The binder covers a patch of the fungal ribosomal protein L35Ae made of strands and neighbouring loops, where aliphatic and aromatic side chains lie among positively charged arginines.

Target sequence: MGSTRLYSKGRVLGHKRAKRNTRPNTSLIQIEGVGSKEDAQFYLGKRVAFVYRAKKEVQGSKVRVIWGRVTRPHGSGGVVKSKFRSNLPPRAFGASVRIMLYPSNI

The starting design is a helical minibinder of 79 residues: SEEAKEDLIEFIREMREELKSMGDASSAVYQSFLDFFKEVAKELGLEDVEEVQEELEEFEELAEEAEEAEEAAEAAESQ

Predicted structure:
Amino acid sequence: MGSTRLYSKGRVLGHKRAKRNTRPNTSLIQIEGVGSKEDAQFYLGKRVAFVYRAKKEVQGSKVRVIWGRVTRPHGSGGVVKSKFRSNLPPRAFGASVRIMLYPSNI
Amino acid sequence: SEEAKEDLIEFIREMREELKSMGDASSAVYQSFLDFFKEVAKELGLEDVEEVQEELEEFEELAEEAEEAEEAAEAAESQ
Repeated sequence: MGSTRLYSKGRVLGHKRAKRNTRPNTSLIQIEGVGSKEDAQFYLGKRVAFVYRAKKEVQGSKVRVIWGRVTRPHGSGGVVKSKFRSNLPPRAFGASVRIMLYPSNI
Repeated sequence: SEEAKEDLIEFIREMREELKSMGDASSAVYQSFLDFFKEVAKELGLEDVEEVQEELEEFEELAEEAEEAEEAAEAAESQ
């Protein structure tokens, strides 16, 4: 109960990509409990964390985190665009992320 | 406030347990969350609260234990 006041859950819906499919570092996130563009506005600028267990080790660990930020609403149904520090792996589709409500933006 | 303190403590504990349950988390993963939690504590005015400091220290100990395990594994390989 208490910790959910500090973050909201979301799910990765896909990547926003150019026609030529270059480096898609923008992902579409459906925020749980958000059903409108107006409500999604609250989340602009919030940090997003994607934590996952990979198959291969990188630097001695299979557990990885990719941080990002919500950039803009997408459509009218509570989906947002988020830009991540590195591209999410393909298996991230459908996976959960946490959208951190703190630190606050402006 | 007291609610913000309890919320932060619970969040720190939740992430600590989640990372432990995933196993093999590196020191870098723990450190990135520790840095994040310190920023949250600062904004909420809780950086000097003893209970929050205790939870951050426990989280930091996990980062240190992970670093020690990584160093020990490297030393064992070099023998």

All structures and effects on binding described here are computed, and none has been tested by experiment. Each mutant is made from the running best and compared with it, beginning with the starting design. Changes are always in the binder.

Problem: Leu8 in helix 1 rests against target Leu6, and Glu39 in helix 2 forms a salt bridge with target Arg47. What does Leu8Tyr/Glu39Asp do?

Solution: The mutant ranks far worse and cannot be placed reliably on the target. Tyrosine may crowd Leu6, or the shorter aspartate may fall short of Arg47.

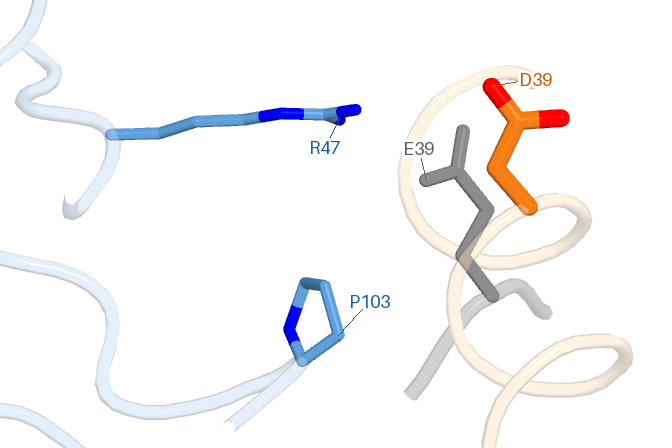
Glu39Asp near target Arg47 and Pro103, with the old side chain gray, the new one orange and target residues blue. Throughout, dashed lines are the polar contacts of just the one model drawn; only those that persist from model to model count as bonds in the text.

Problem: Met15 in helix 1 lies against target Arg98, and Leu44 in helix 2 against target Tyr102. How does Met15Glu/Leu44Gly fare?

Solution: The modelled interface deteriorates sharply, leaving no dependable binding mode. Although glutamate could pair with arginine, both changes remove nonpolar surface, and glycine may also loosen the helix.

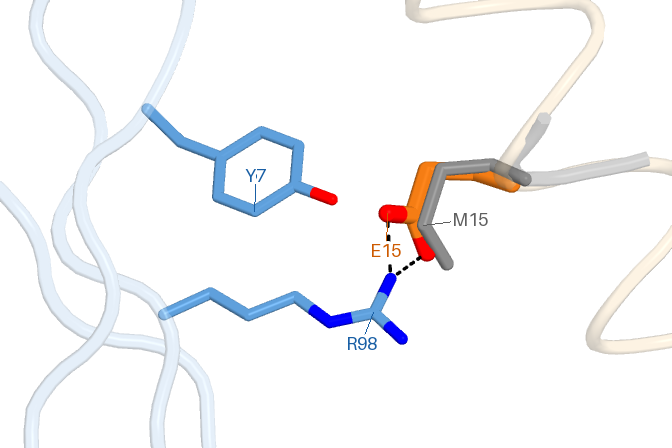
Met15Glu beside target Tyr7 and Arg98.

Problem: What happens when Met15Ile alone replaces the methionine touching target Arg98?

Solution: The change is predicted to be beneficial and enters the running best. Ile15 still touches Arg98, while binder Glu3, Glu10 and Phe36 lose contact with target Arg5, Gly2 and Tyr102, respectively. These contacts do not explain the gain, though isoleucine may offer similar packing with less flexibility.

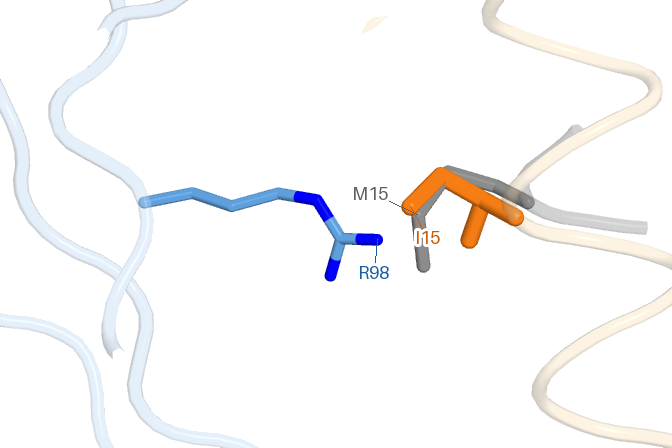
Met15Ile beside target Arg98.

Problem: Asp7 in helix 1 touches target Gly2, Arg5 and Leu6, pairing its charge with Arg5. Val29 in helix 2 meets target Arg64 and Val65. What follows from Asp7His/Val29Asp?

Solution: The pair is predicted to diminish binding greatly. No trustworthy complex emerges, perhaps because histidine gives up the salt bridge or aspartate brings charge against nonpolar Val65.

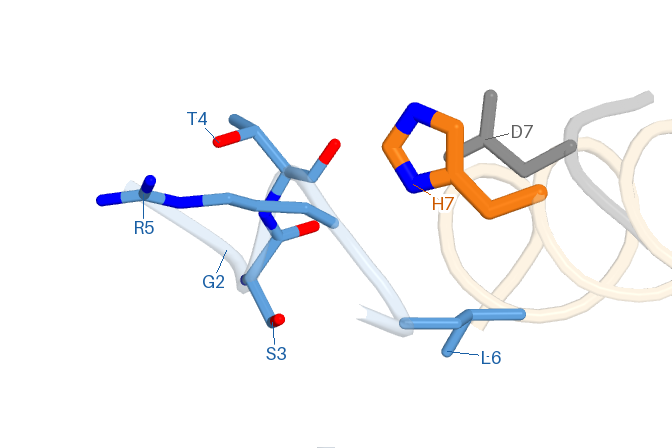
Asp7His beside the target stretch from Gly2 to Leu6.

Problem: In helix 2, Ser32 hydrogen bonds to target Trp67, and Leu44 leans on target Tyr102. How does Ser32Val/Leu44Trp compare?

Solution: It underperforms badly in silico, and its placement is uncertain. Valine lacks the hydrogen-bonding hydroxyl, and tryptophan may be too bulky beside Tyr102; either could be responsible.

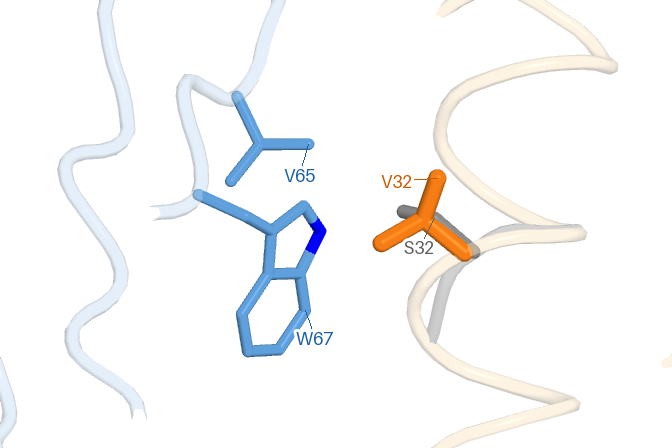
Ser32Val, overlaid on the earlier design's pose, near target Val65 and Trp67.

Problem: Met22 in helix 1 nestles among target Val51, Tyr52, Arg53 and Val63, with a backbone hydrogen bond to Arg53. Ala25 in the following loop also touches Val63. What is the effect of Met22Phe/Ala25Trp?

Solution: The mutant is predicted to be strongly deleterious, with no convincing fit to the target. Rigid rings may not fit where a flexible chain and a methyl group sit.

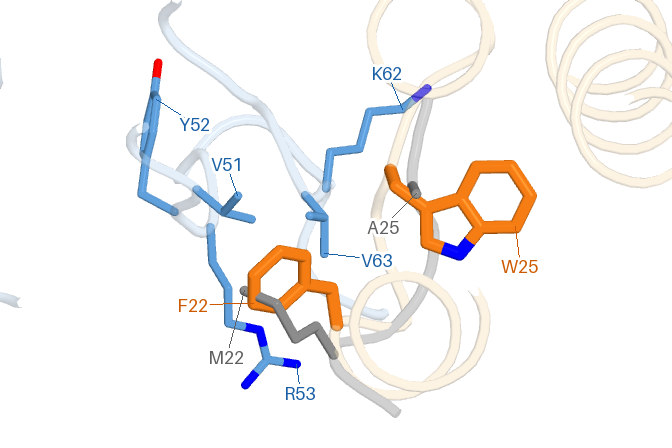
Met22Phe/Ala25Trp, overlaid on the earlier design's pose, near target Val51, Tyr52, Arg53 and Val63.

Problem: Phe11 in helix 1 contacts target Ser3, Leu6, Tyr7 and Met100. Glu43 in helix 2 touches target Pro103 and hydrogen bonds to Ser104. Where does Phe11Val/Glu43Gln rank?

Solution: It ranks far worse, without a reliable docking position. Glutamine preserves size and can still hydrogen bond, so losing the phenyl ring is the likelier cause, though this pair cannot establish that.

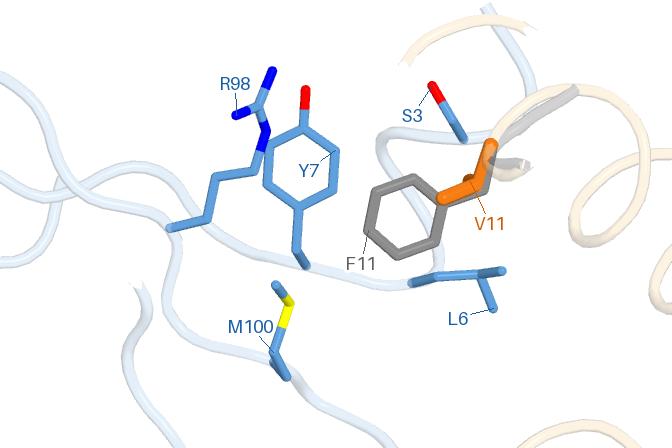
Phe11Val, overlaid on the earlier design's pose, among target Leu6, Tyr7, Arg98 and Met100.

Problem: In helix 1, Glu3 has no lasting target contact, whereas Glu14 hydrogen bonds to target Ser3 and Tyr7 and forms a salt bridge with Arg98. What does Glu3Asp/Glu14Gln do?

Solution: The modelled interface deteriorates severely, and the binder's position becomes doubtful. Neutralizing a partner of Arg98 is a plausible cause, although Glu3Asp may contribute.

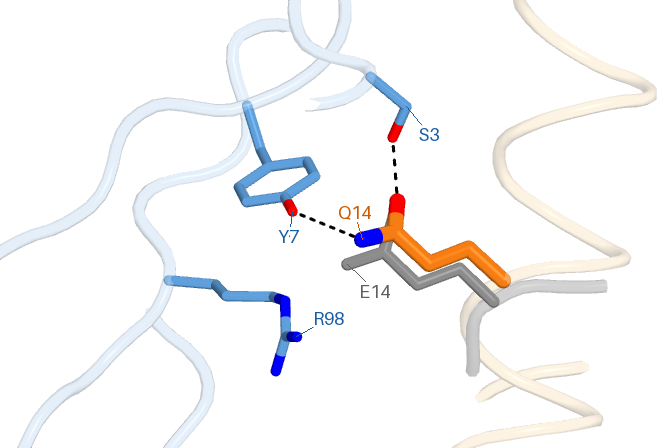
Glu14Gln near target Ser3, Tyr7 and Arg98.

Problem: Neither Ala4 in helix 1 nor Val49 in a loop touches the target consistently. How does Ala4Arg/Val49Glu fare?

Solution: It outperforms the running best in silico, and both changes are kept. Arg4 grazes target Arg5, Leu6 and Tyr102, while Glu49 finds no steady partner. Binder Glu3 regains its salt bridge with target Arg5, and Glu10 its contact with target Gly2. Helix 1 may sit better, or glutamate may suit the loop; neither change can take sole credit.

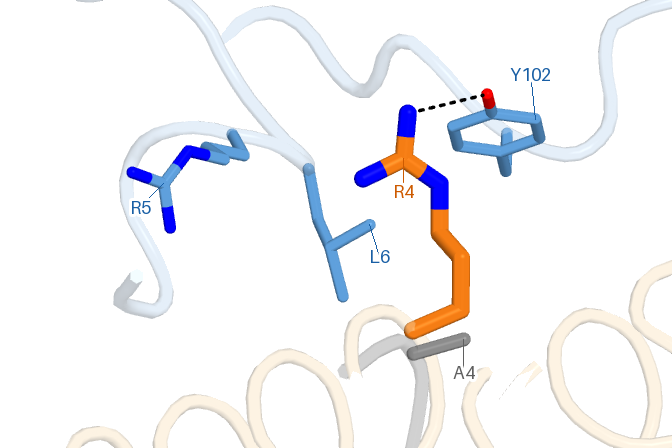
Ala4Arg near target Arg5, Leu6 and Tyr102.

Problem: Loop residue Asp24 makes a backbone hydrogen bond to target Ser61 and lies near target Glu57. Glu43 touches target Pro103 and hydrogen bonds to the backbone and side chain of Ser104. What comes of Asp24Gly/Glu43Gln?

Solution: The pair is predicted to boost binding and joins the running best. Gly24 keeps the Ser61 bond, while Gln43 keeps its packing and only the backbone bond to Ser104. Binder Glu70 in helix 3 now reaches target Gln59, and binder Ser26 loses its bond to Ser61. Relief of repulsion from Glu57 could contribute, but the changes are not tested separately.

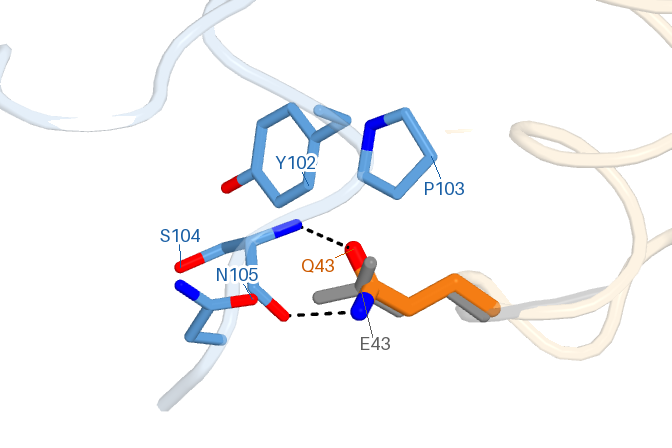
Glu43Gln beside target Tyr102, Pro103, Ser104 and Asn105.

Problem: Ala25 in the same loop sits against target Val63. What does Ala25Asn do?

Solution: This mutant ranks much worse. Asn25 leaves Val63 and only brushes target Lys62. Binder Val29 picks up target Val63 and Arg64, but the Gly24 bond to Ser61 and the Glu70 contact with Gln59 disappear. A larger, polar side chain seems to displace the loop.

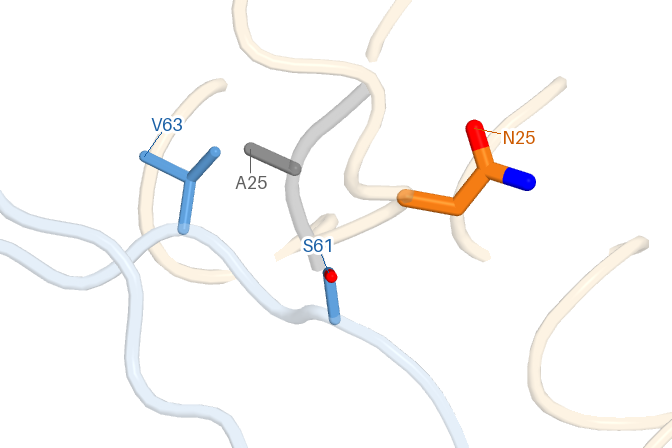
Ala25Asn near target Ser61 and Val63.

Problem: Ile15 rests on target Arg98, and Val29 on target Val65. How does Ile15Gly/Val29Ile compare?

Solution: A large loss of binding is predicted, with no credible arrangement of the complex. Glycine removes the side chain lying against Arg98 and may weaken helix 1, a more drastic step than adding a carbon at position 29.

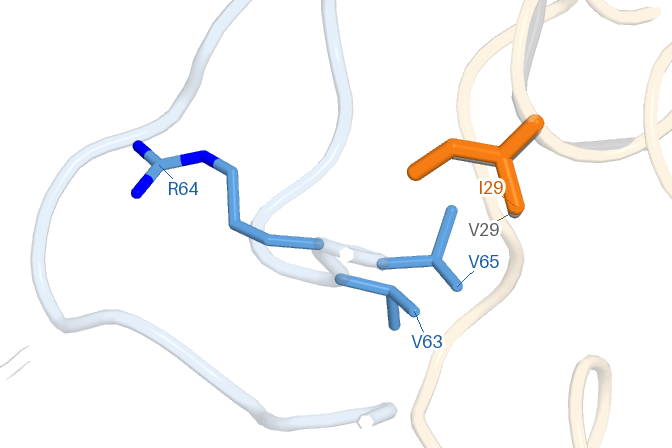
Val29Ile near target Val63, Arg64 and Val65.

Problem: With Ile15 against target Arg98 and Ser32 hydrogen bonded to target Trp67, what follows from Ile15Glu/Ser32Leu?

Solution: The mutant underperforms by a wide margin in silico and finds no dependable position. Both mutants carrying Glu15 fare poorly, as do both that replace Ser32, suggesting roles for nonpolar packing and the hydroxyl. Each carries a second change, however.

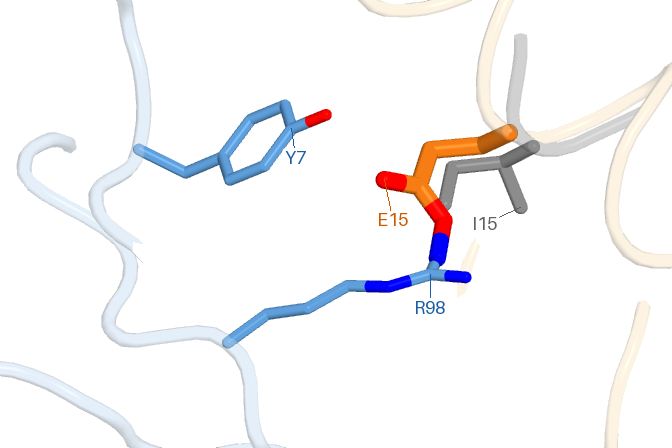
Ile15Glu beside target Tyr7 and Arg98.

Problem: Asp7 now touches target Leu6, while Phe36 in helix 2 spans target Trp67, Met100 and Pro103. What is the effect of Asp7Glu/Phe36Ile?

Solution: The modelled interface deteriorates greatly. Glu7 touches target Ser3, Arg5 and Leu6 and hydrogen bonds to Ser3. Ile36 meets target Arg47 and Trp67 but loses Met100 and Pro103. The added contacts probably cannot replace the ring's broad coverage.

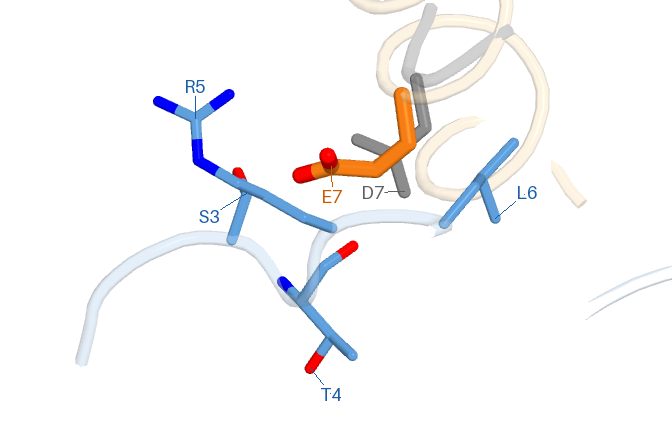
Asp7Glu beside target Ser3, Thr4, Arg5 and Leu6.

Problem: Val40 in helix 2 lies against target Tyr102. How does Val40Met fare?

Solution: The change is predicted to be neutral, so Val40 stays. Met40 reaches target Leu6 as well as Tyr102, but binder Phe36 loses target Pro103, and the effects may cancel.

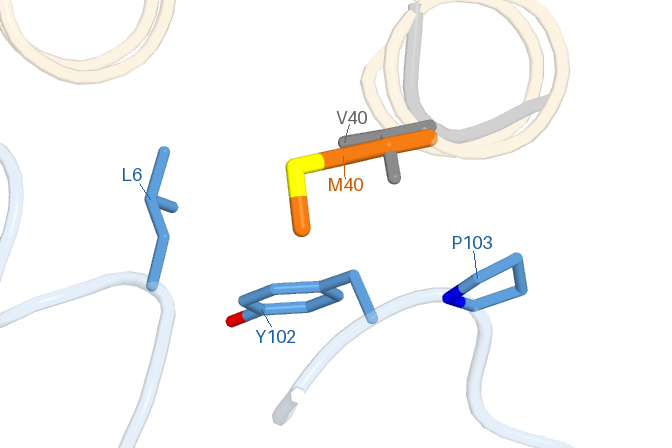
Val40Met near target Leu6, Tyr102 and Pro103.

Problem: Val29 touches target Val65. What does Val29Ile do by itself?

Solution: It ranks about the same and is not kept. Ile29 adds contact with target Arg64 to no evident advantage. This tolerance points to Ile15Gly as the main liability in Ile15Gly/Val29Ile.

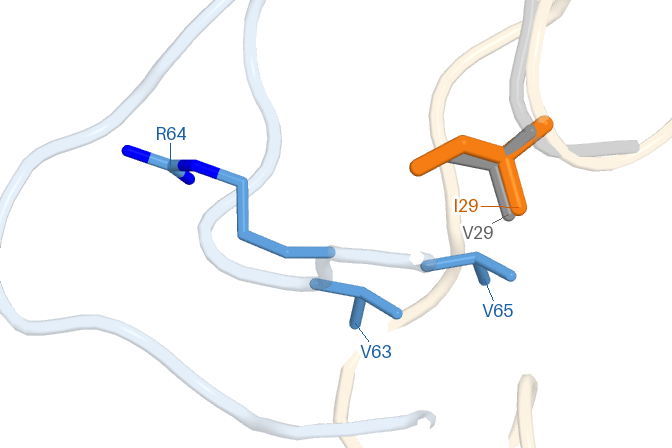
Val29Ile beside target Val63, Arg64 and Val65.

Problem: Phe11 is surrounded by target Leu6, Tyr7, Arg98 and Met100. What happens with Phe11Tyr?

Solution: The change is predicted to be highly deleterious, and the binder can no longer be placed with confidence. Only a hydroxyl is added, so the site probably lacks room or a hydrogen-bond partner for it.

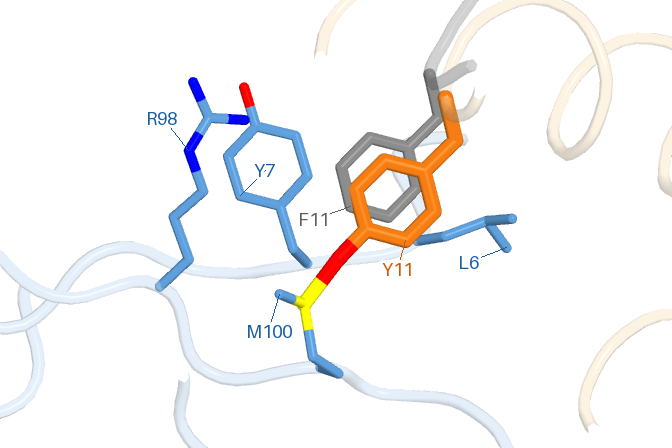
Phe11Tyr among target Leu6, Tyr7, Arg98 and Met100.

The overall best design carries Ala4Arg/Met15Ile/Asp24Gly/Glu43Gln/Val49Glu and ranks far better than the start. Its interface is confidently predicted, with Arg4 now resting on target Tyr102 and hydrogen bonding to it.

Final sequence: SEERKEDLIEFIREIREELKSMGGASSAVYQSFLDFFKEVAKQLGLEDEEEVQEELEEFEELAEEAEEAEEAAEAAESQ

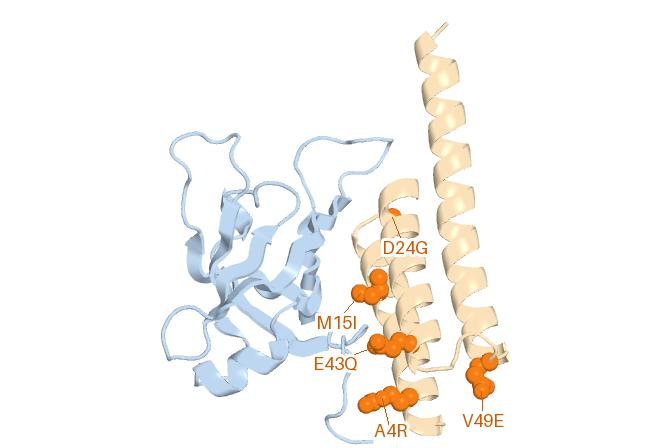
The final complex, with the target pale blue, the binder pale orange and side chains that differ from the start as orange spheres.

The predictions favor a closely fitted nonpolar face on binder helices 1 and 2. Single changes give the clearest evidence: phenylalanine at 11 against target Leu6, Tyr7 and Met100, isoleucine at 15 along target Arg98, and a small alanine at loop position 25 against target Val63. Paired changes suggest keeping flexible Met22, aromatic Phe36, and aliphatic Leu8 and Leu44. Phe33 covers target Val51, Val65 and Trp67 but is never varied. Positions 29 and 40 accept somewhat larger nonpolar side chains without gain.

Around this face, the predictions more tentatively favor acidic partners for target Arg98 (Glu14 and the untested Glu18) and Arg47 (Glu39), hydrogen bonds from positions 4, 32 and 43 to target Tyr102, Trp67 and Ser104, and no negative charge at 24 near target Glu57. They disfavor mutants that shrink Phe11 or Phe36, put polar groups into nonpolar contacts, force large rings into snug sites, or replace helical contact residues with glycine.